Student: The target is a Microbacteriaceae MmcQ/YjbR family DNA-binding protein: MTQPSFALNSYEGLDACLLSYGRAEASYPFGPGARVYKVVGKMFALIGEPEREDETLSLTLKGPVLQNELLVRDFAAIRPGYHMNKQHWITITIDGSVADSLLEELIAESYELVFRPLPRAVRDAHES

The starting antibody Fv, numbered sequentially along each chain, is: VH: QVQLQESGPGLVKPSQTLSLTCSFSGFSLSLDKYSVGWIRQPSGKGLEWLAYIRWFGSTEYNPSLKSRLTISKDTSKNQVSLKITSVTAADTAVYFCARVRLLIFDYWGQGTLVTVSS VL: DIQMTQSTSSLSASVGDRVTITCRASQRIGNALAWYQQKPGKAVKLLIYYTNRLQSGVPSRFSGSGSGTDYTLTISSLQQEDFATYFCQQGYNYVLTFGQGTKLEIK

In silico complex, binder last:
């Protein structure tokens, strides 16, 4: 099945895409400004909401260490994750410079990196 | 050193199923988190992307061919397979497998020719 | 689908020449553009990714540029081994598409 098409260089599109993943839940455990997405209590994404009009939103995701190193090197909009393990997490400025299809690939990987290691009983208990 | 090699039947009759296998070394799908994909090239023509499969099993297909394609993986054997059902002469091509990262094919096999003929 | 057009199917040049190969996308592709080299009997080789990033092991005489819909591959001083067909590829959308190819023939 092809992934749904989302306008991922936008808040609404990112939120809809992230919530489309199985058992995904959003909350504000750090207070306003950081919307956290979890699967079975484990974070797989975070949207950094702008505080000022001249700021743009950001997306923080888990990724493979080597891929993260290449992304940070090759994209000005991508940097090591703020307040996260810098080898395993990246923060992406959502300014249009990272294409929607690449964002979708990175989101899918982040979800799988968090969900796949969960015990089989936990994974198999998911809703449809 | 990353290497990929295609194997296939060489000759397939119309309406049959074409089965291809990509065997690779120098990386692991599960440990290194790569995808593997298939591209074909009919004689004297350009390259056409067919499918790729991600290390976690999710797949993407060229929509024009999706109804006839199945891609699968065997992580323990370092293999990725492609099946194309109901083949016609239009499926005659050189078939390549390639490693995928960030929607780019960074290492390719040498290709294998498949001819669909009566 | 995003169509990738290489308007020149064949190009002739001499060793030492500066050669430019062009690629046009049917819509803006956010610099998500790669270049590949194909030689007969050899595996296809990635040269350039994300418009202007040189793949490891590729000679520095190869470079890429462009933005929006128009992209180029440049070989600054053509060598005998550069005889090949060159393809562009967009990675902006999931339906990954290639240009038709430009065959570079050395005089």
């Amino acid at each position: 099945m092809t992934q749904p098409s989302f306008a991922l260089n936008s808040y609404e599109g990112l939120d809809a895409c992230l919530l489309s993943y199985g058992r995904a839940e959003a909350s504000y455990p750090f207070g306003p400004g950081a919307r956290v997405y979890k699967v079975v209590g484990k974070m797989f994404a975070l949207i950094g909401e702008p505080e000022r009009e001249d700021e743009t939103l950001s997306l923080t995701l888990k990724g493979p260490v080597l891929q993260n190193e290449l992304l940070v090197r090759d994209f000005a909009a991508i940097r090591p994750g703020y307040h996260m393990n810098k080898q395993h997490w990246i923060t992406i400025t959502i300014d249009g410079s990272v294409a929607d299809s690449l964002l979708e690939e990175l989101i899918a990987e982040s979800y799988e990196l968090v969900f796949r290691p969960l015990p089989r009983a936990v994974r198999d208990a998911h809703e449809s | 050193q990353v290497q990929l090699q295609e194997s296939g039947p060489g000759l397939v009759k119309p309406s049959q199923t074409l089965s291809l296998t990509c065997s690779f070394s120098g990386f692991s799908l599960s440990l290194d988190k790569y995808s593997v994909g298939w591209i074909r090239q009919p004689s004297g023509k350009g390259l056409e992307w067919l499918a790729y499969i991600r290390w976690f099993g999710s797949t993407e297909y060229n929509p024009s061919l999706k109804s006839r394609l199945t891609i699968s993986k065997d992580t323990s054997k370092n293999q990725v397979s492609l099946k194309i059902t109901s083949v016609t002469a239009a499926d005659t091509a050189v078939y390549f497998c390639a490693r995928v990262r960030l929607l780019i094919f960074d290492y390719w096999g040498q290709g294998t020719l498949v001819t669909v003929s009566s | 689908d995003i169509q990738m057009t290489q308007s020149t199917s064949s190009l002739s040049a001499s060793v030492g020449d500066r050669v430019t190969i062009t690629c046009r996308a049917s819509q803006r592709i956010g610099n998500a553009l790669a270049w590949y080299q194909q030689k007969p009997g050899k595996a296809v080789k990635l040269l350039i990714y994300y418009t202007n990033r040189l793949q490891s092991g590729v000679p520095s005489r190869f470079s890429g540029s462009g933005s929006g819909t128009d992209y180029t591959l440049t070989i600054s001083s053509l060598q005998q081994e550069d005889f090949a067909t060159y393809f562009c590829q967009q990675g902006y959308n999931y339906v990954l598409t290639f240009g038709q190819g430009t065959k570079l023939e050395i005089k």

Where do they meet?

Tutor: All structures and binding effects here are predicted from modelled interfaces, not measured. The site is mostly helical. Heavy CDR-H2 lies along target E105 to R116, CDR-H3 reaches target Q67, L71 and L102, and the light chain covers target D74, F75, A99 and S101. I'll call antibody residues heavy or light; the rest are the target's.

Student: Is heavy K33G+W55Y+F56L predicted to bind worse than the start?

Tutor: Heavy K33 rests against P64 and L113, while heavy W55 and F56 cover the helix from A108 to R116. Yes, far worse. No reliable pose emerges. Lost packing is plausible, but no single mutation can be blamed.

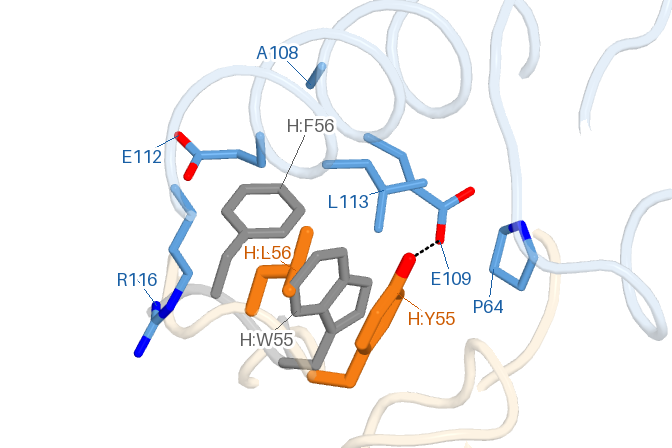
Heavy F56L and W55Y, old side chains gray and new orange, with target P64, A108, E109, E112, L113 and R116 in blue. Here and below, any dashes link polar atoms that lie close in one sampled model; some don't hold up in repeat predictions, and the text doesn't count them.

Student: Does heavy R101Y improve predicted binding, or is it a liability?

Tutor: Heavy R101, in CDR-H3, packs against Q67. The mutation is a large liability, leaving the pose uncertain. Perhaps a rigid ring cannot fit where flexible arginine does.

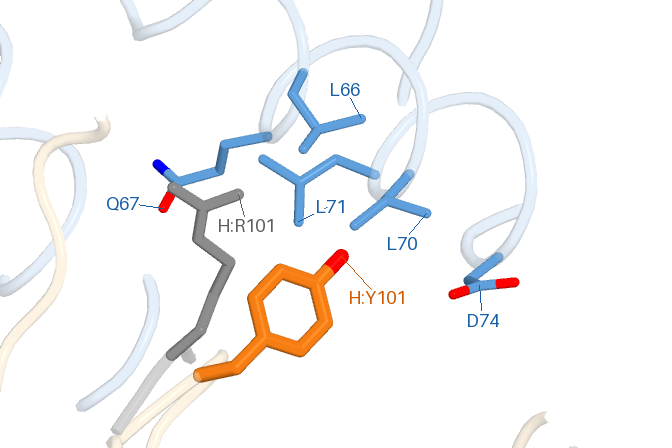
Heavy R101Y, laid onto the earlier pose, with target L66, Q67, L70, L71 and D74.

Student: If heavy R101L were built, would it beat the start?

Tutor: It replaces the same arginine beside Q67. Most likely, yes, and it becomes the working design. Leucine only grazes Q67 and L70, so the predicted gain may come from shedding bulk or charge.

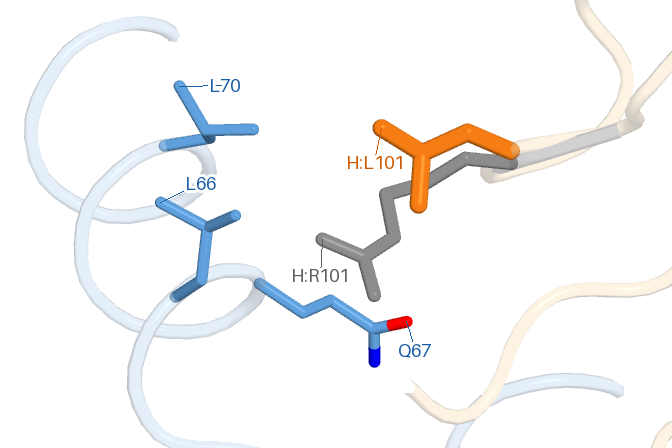
Heavy R101L with target L66, Q67 and L70.

Student: Is heavy Y52Q+L103I + light R53K a downgrade from the working design?

Tutor: Heavy Y52 hydrogen-bonds to E105, heavy L103 lies against S101 and E105, and light R53 forms a salt bridge with D74. Yes, a steep predicted downgrade, without a dependable pose. Even conservative swaps alter reach and branching, which could disturb contacts with both acids.

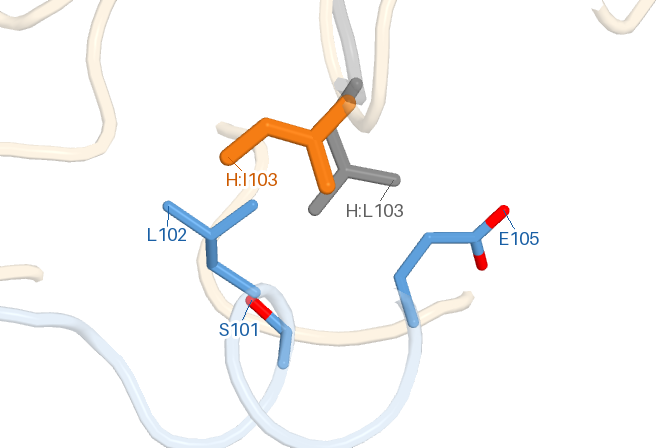
Heavy L103I with target S101, L102 and E105.

Student: Should heavy K33N+Y34R+L103I count as a gain-of-binding variant?

Tutor: In CDR-H1, heavy K33 meets P64 and L113 and heavy Y34 brushes L66; heavy L103 meets S101 and E105. No, predicted binding falls sharply. With no trustworthy pose, contacts cannot explain why.

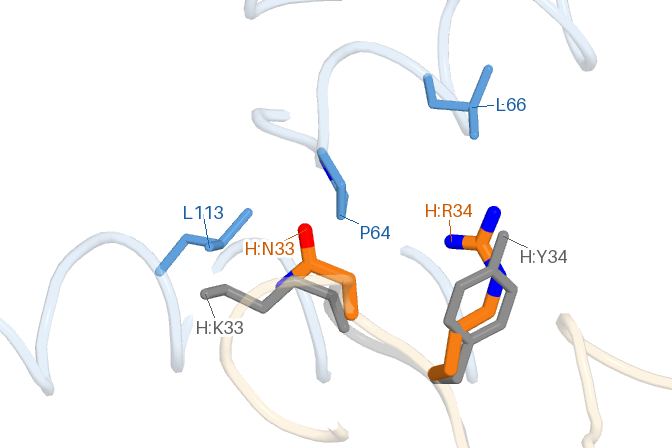
Heavy K33N and Y34R, laid onto the earlier pose, with target P64, L66 and L113.

Student: Does heavy S30E + light G91S+Y94S outperform the working design?

Tutor: Heavy S30, in CDR-H1, has no stable contact. In CDR-L3, light G91 makes a backbone hydrogen bond to S101, which light Y94 now only skims. Yes, it is predicted to outperform by far, and all three mutations carry forward.

Heavy E30 forms a salt bridge with R116, and heavy F56 gains packing against that arginine. The light serines keep their predecessors' contacts, though light N93 loses a backbone bond to S101. Securing R116 is a likely reason, but no variant isolates it.

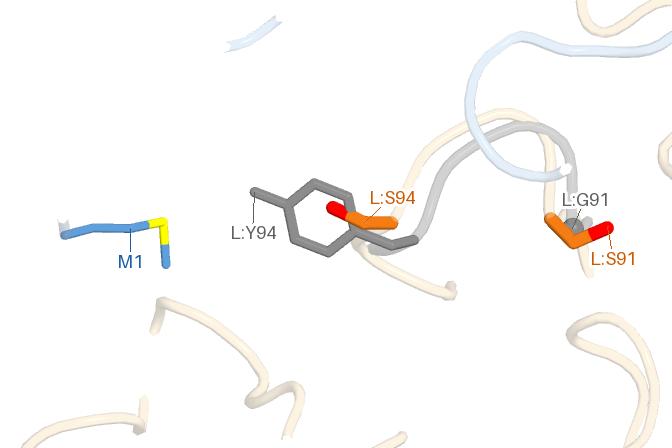
Light Y94S and G91S with target M1.

Student: Is heavy E30R + light Y50V+S94G worse at binding than the working design?

Tutor: Heavy E30 pairs with R116, light Y50 in CDR-L2 leans on F75, and light S94 grazes S101. Yes, it is predicted to be much worse. Those light contacts persist, but the salt bridge disappears, as does heavy F56's packing against R116. Placing a positive charge near R116 probably contributes.

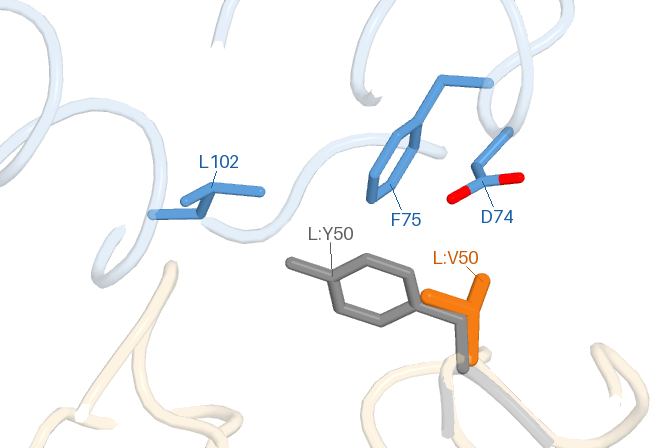
Light Y50V with target D74, F75 and L102.

Student: Does heavy W55Q+F56Y+E60T help binding, or is it a liability?

Tutor: Heavy W55 hydrogen-bonds to E109 and covers E112, L113 and R116. Heavy F56 spans A108, E109, E112 and R116, and heavy E60 hydrogen-bonds to Q3. It's a major predicted liability, with no settled pose. Glutamine may be unable to replace tryptophan's broad face, though the other mutations could matter too.

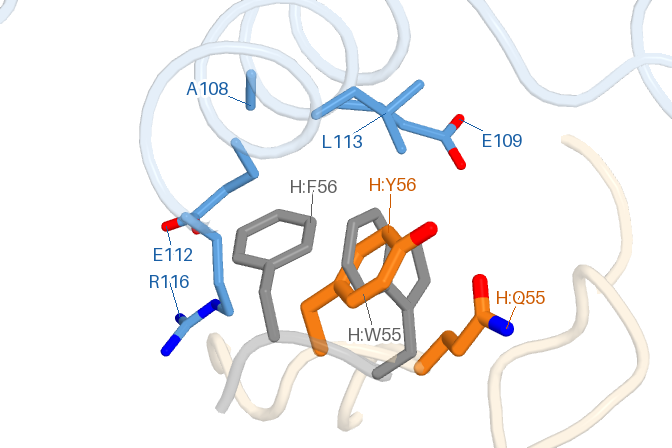
Heavy F56Y and W55Q with target A108, E109, E112, L113 and R116.

Student: Would heavy R54Y+F56D+E60I, if built, beat the working design?

Tutor: Heavy R54 forms a salt bridge with E105, heavy F56 covers the helix, and heavy E60 bonds to Q3. Probably not; it is expected to fall far short. The pose is unresolved, but removing a positive charge and adding aspartate beside an acidic helix could be unfavorable.

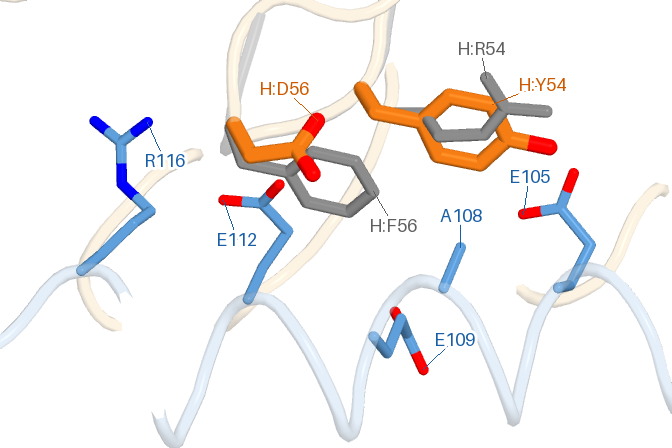
Heavy F56D and R54Y, laid onto the earlier pose, with target E105, A108, E109, E112 and R116.

Student: Should we consider heavy F56H + light N31Y+Y50T a downgrade?

Tutor: Heavy F56 lies across the helix, light N31 in CDR-L1 brushes F75 and S97, and light Y50 sits against F75. Yes, a predicted downgrade.

Light Y31 gains packing with F75 and A99 and a hydrogen bond to A99's backbone. However, heavy H56 retains only E112 and the backbone bond to R116, light T50 scarcely reaches F75, and heavy L102, heavy L103 and light Y49 each lose some packing. The scattered losses seem to outweigh the local gain.

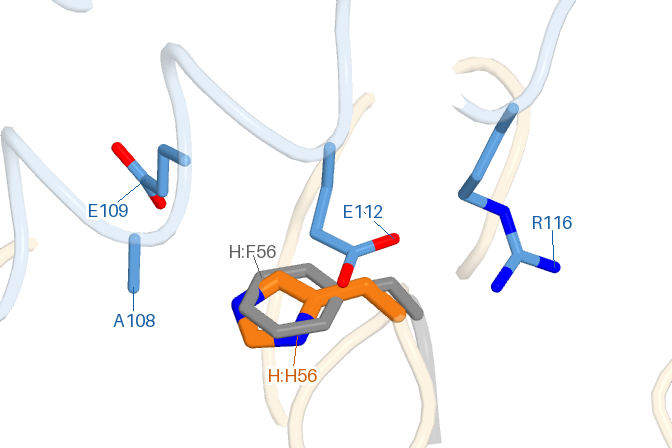
Heavy F56H with target A108, E109, E112 and R116.

Student: Is heavy F56L+L102I + light Y50F a gain-of-binding variant?

Tutor: Heavy F56 covers the helix, heavy L102 nestles among target Q67, L71 and L102, and light Y50 meets F75. No, it loses heavily in predicted binding and has no convincing pose. All the replacements are hydrophobic, which suggests shape matters as well as greasiness.

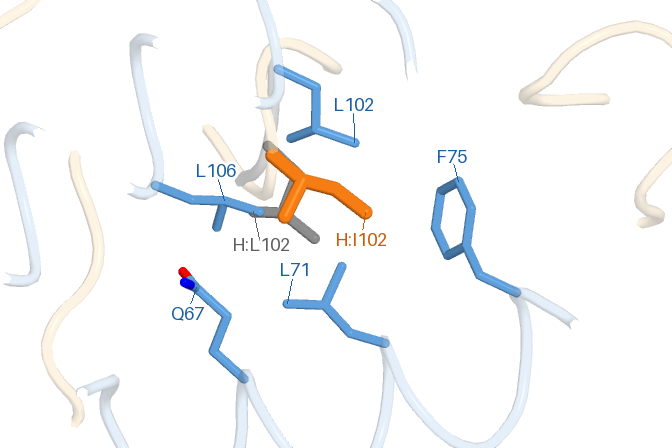
Heavy L102I with target Q67, L71, F75, L102 and L106.

Student: Does heavy F56Q alone outperform the working design?

Tutor: The phenylalanine contacts A108, E109, E112 and R116. No, it underperforms greatly in the predictions, with no reliable pose. Here the loss belongs to one position. The ring probably covers alanine and the carbon stems of the charged side chains in a way flexible, polar glutamine cannot.

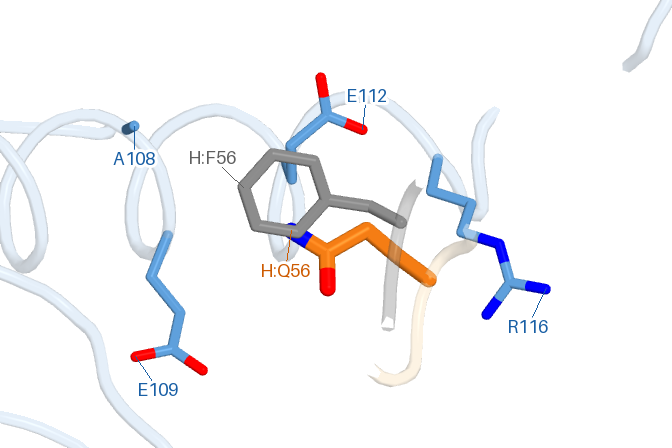
Heavy F56Q with target A108, E109, E112 and R116.

Student: Is heavy L101R + light Y50N+S91N expected to bind worse than the working design?

Tutor: Heavy L101 skims Q67 and L70, light Y50 rests on F75, and light S91 has a backbone bond to S101. Yes, worse. The arginine packs against L70 and both light contacts remain, so contacts explain little. The result does agree with the earlier preference for leucine over arginine.

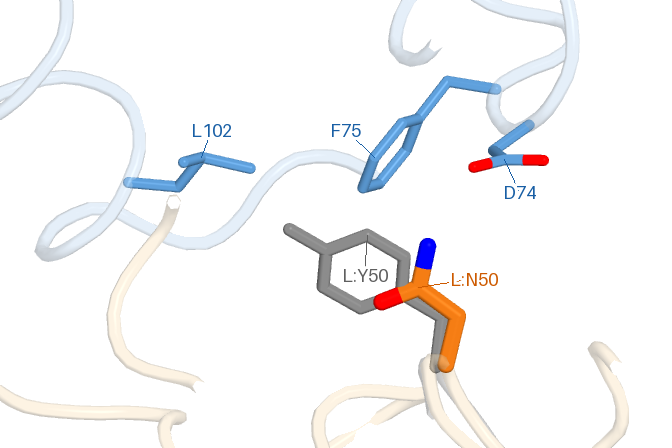
Light Y50N with target D74, F75 and L102.

Student: Does heavy L101T + light A32S+R53N improve binding, or is it a liability?

Tutor: Heavy L101 lightly touches Q67 and L70, light A32 has no steady partner, and light R53 holds D74 through packing, a salt bridge and a bond to its backbone. It improves predicted binding and becomes the working design.

Heavy T101 grazes Q67, light S32 grazes A99, and light N53 keeps only the packing against D74. These contacts don't explain the gain, though a smaller residue at heavy 101 may again help.

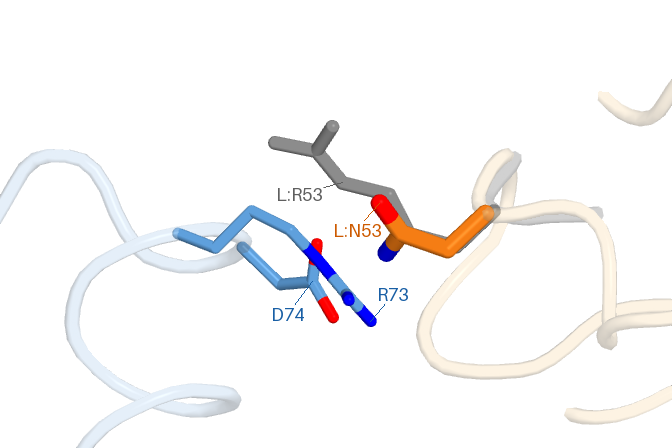
Light R53N with target R73 and D74.

Student: If heavy L102G+L103I + light Y92F were built, would it beat the working design?

Tutor: Heavy L102 contacts target Q67, L71 and L102, and heavy L103 meets S101 and E105. Light Y92 lies against A99 and makes a backbone bond to S101. Probably not; predicted binding falls far short.

Heavy G102 loses L71 and hardly reaches the other two. Heavy I103 keeps its contacts, while light F92 retains the bond but loses A99. Stripping leucine from a hydrophobic patch is a plausible cause, though it isn't tested alone.

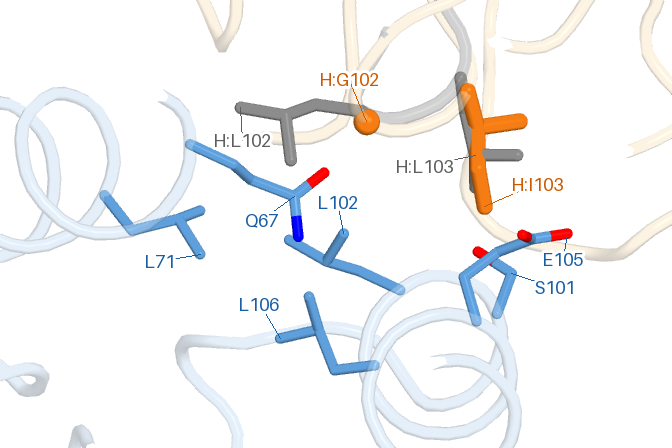
Heavy L103I and L102G with target Q67, L71, S101, L102, E105 and L106.

Student: Which design comes out best overall?

Tutor: The one carrying heavy S30E+R101T + light A32S+R53N+G91S+Y94S relative to the start. Its interface is confidently modelled, and its predicted binding is far better. Its sequence is: VH: QVQLQESGPGLVKPSQTLSLTCSFSGFSLELDKYSVGWIRQPSGKGLEWLAYIRWFGSTEYNPSLKSRLTISKDTSKNQVSLKITSVTAADTAVYFCARVTLLIFDYWGQGTLVTVSS VL: DIQMTQSTSSLSASVGDRVTITCRASQRIGNSLAWYQQKPGKAVKLLIYYTNNLQSGVPSRFSGSGSGTDYTLTISSLQQEDFATYFCQQSYNSVLTFGQGTKLEIK

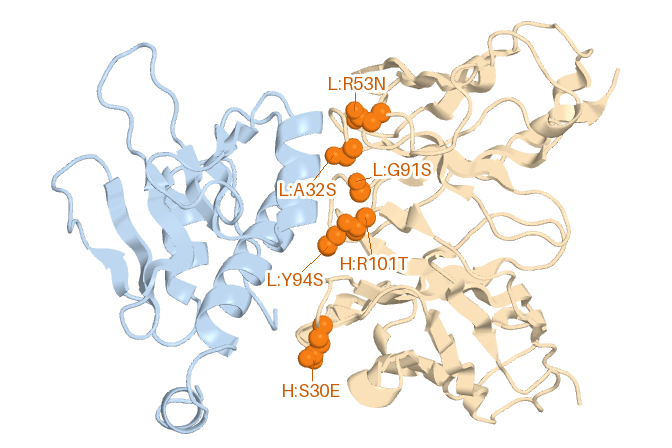
The final complex, target pale blue and binder pale orange, with side chains that differ from the start as orange spheres.

Student: What does this target want from a binder?

Tutor: The predictions favor broad aromatic faces, heavy W55 and F56, across the helix from A108 to R116, with heavy F56 the better established. Around them they favor matched polar partners: heavy Y52 and positive heavy R54 for E105, and negative heavy E30 for R116. Heavy L102 supplies hydrophobic packing against target L71 and L102, and heavy L103 covers S101 and E105. Light Y49, Y50 and Y92 lay rings against D74, F75 and A99, while CDR-L3 makes backbone bonds to S101.

They also favor a modest, uncharged side chain at heavy 101, and the salt bridge to D74 appears dispensable. They disfavor tyrosine at heavy 101 and glutamine at heavy 56. On the weaker evidence of combined mutations, they also argue against a positive charge at heavy 30, and against replacing heavy K33, heavy W55, light Y50 or the leucines at heavy 102 and 103, even with close relatives.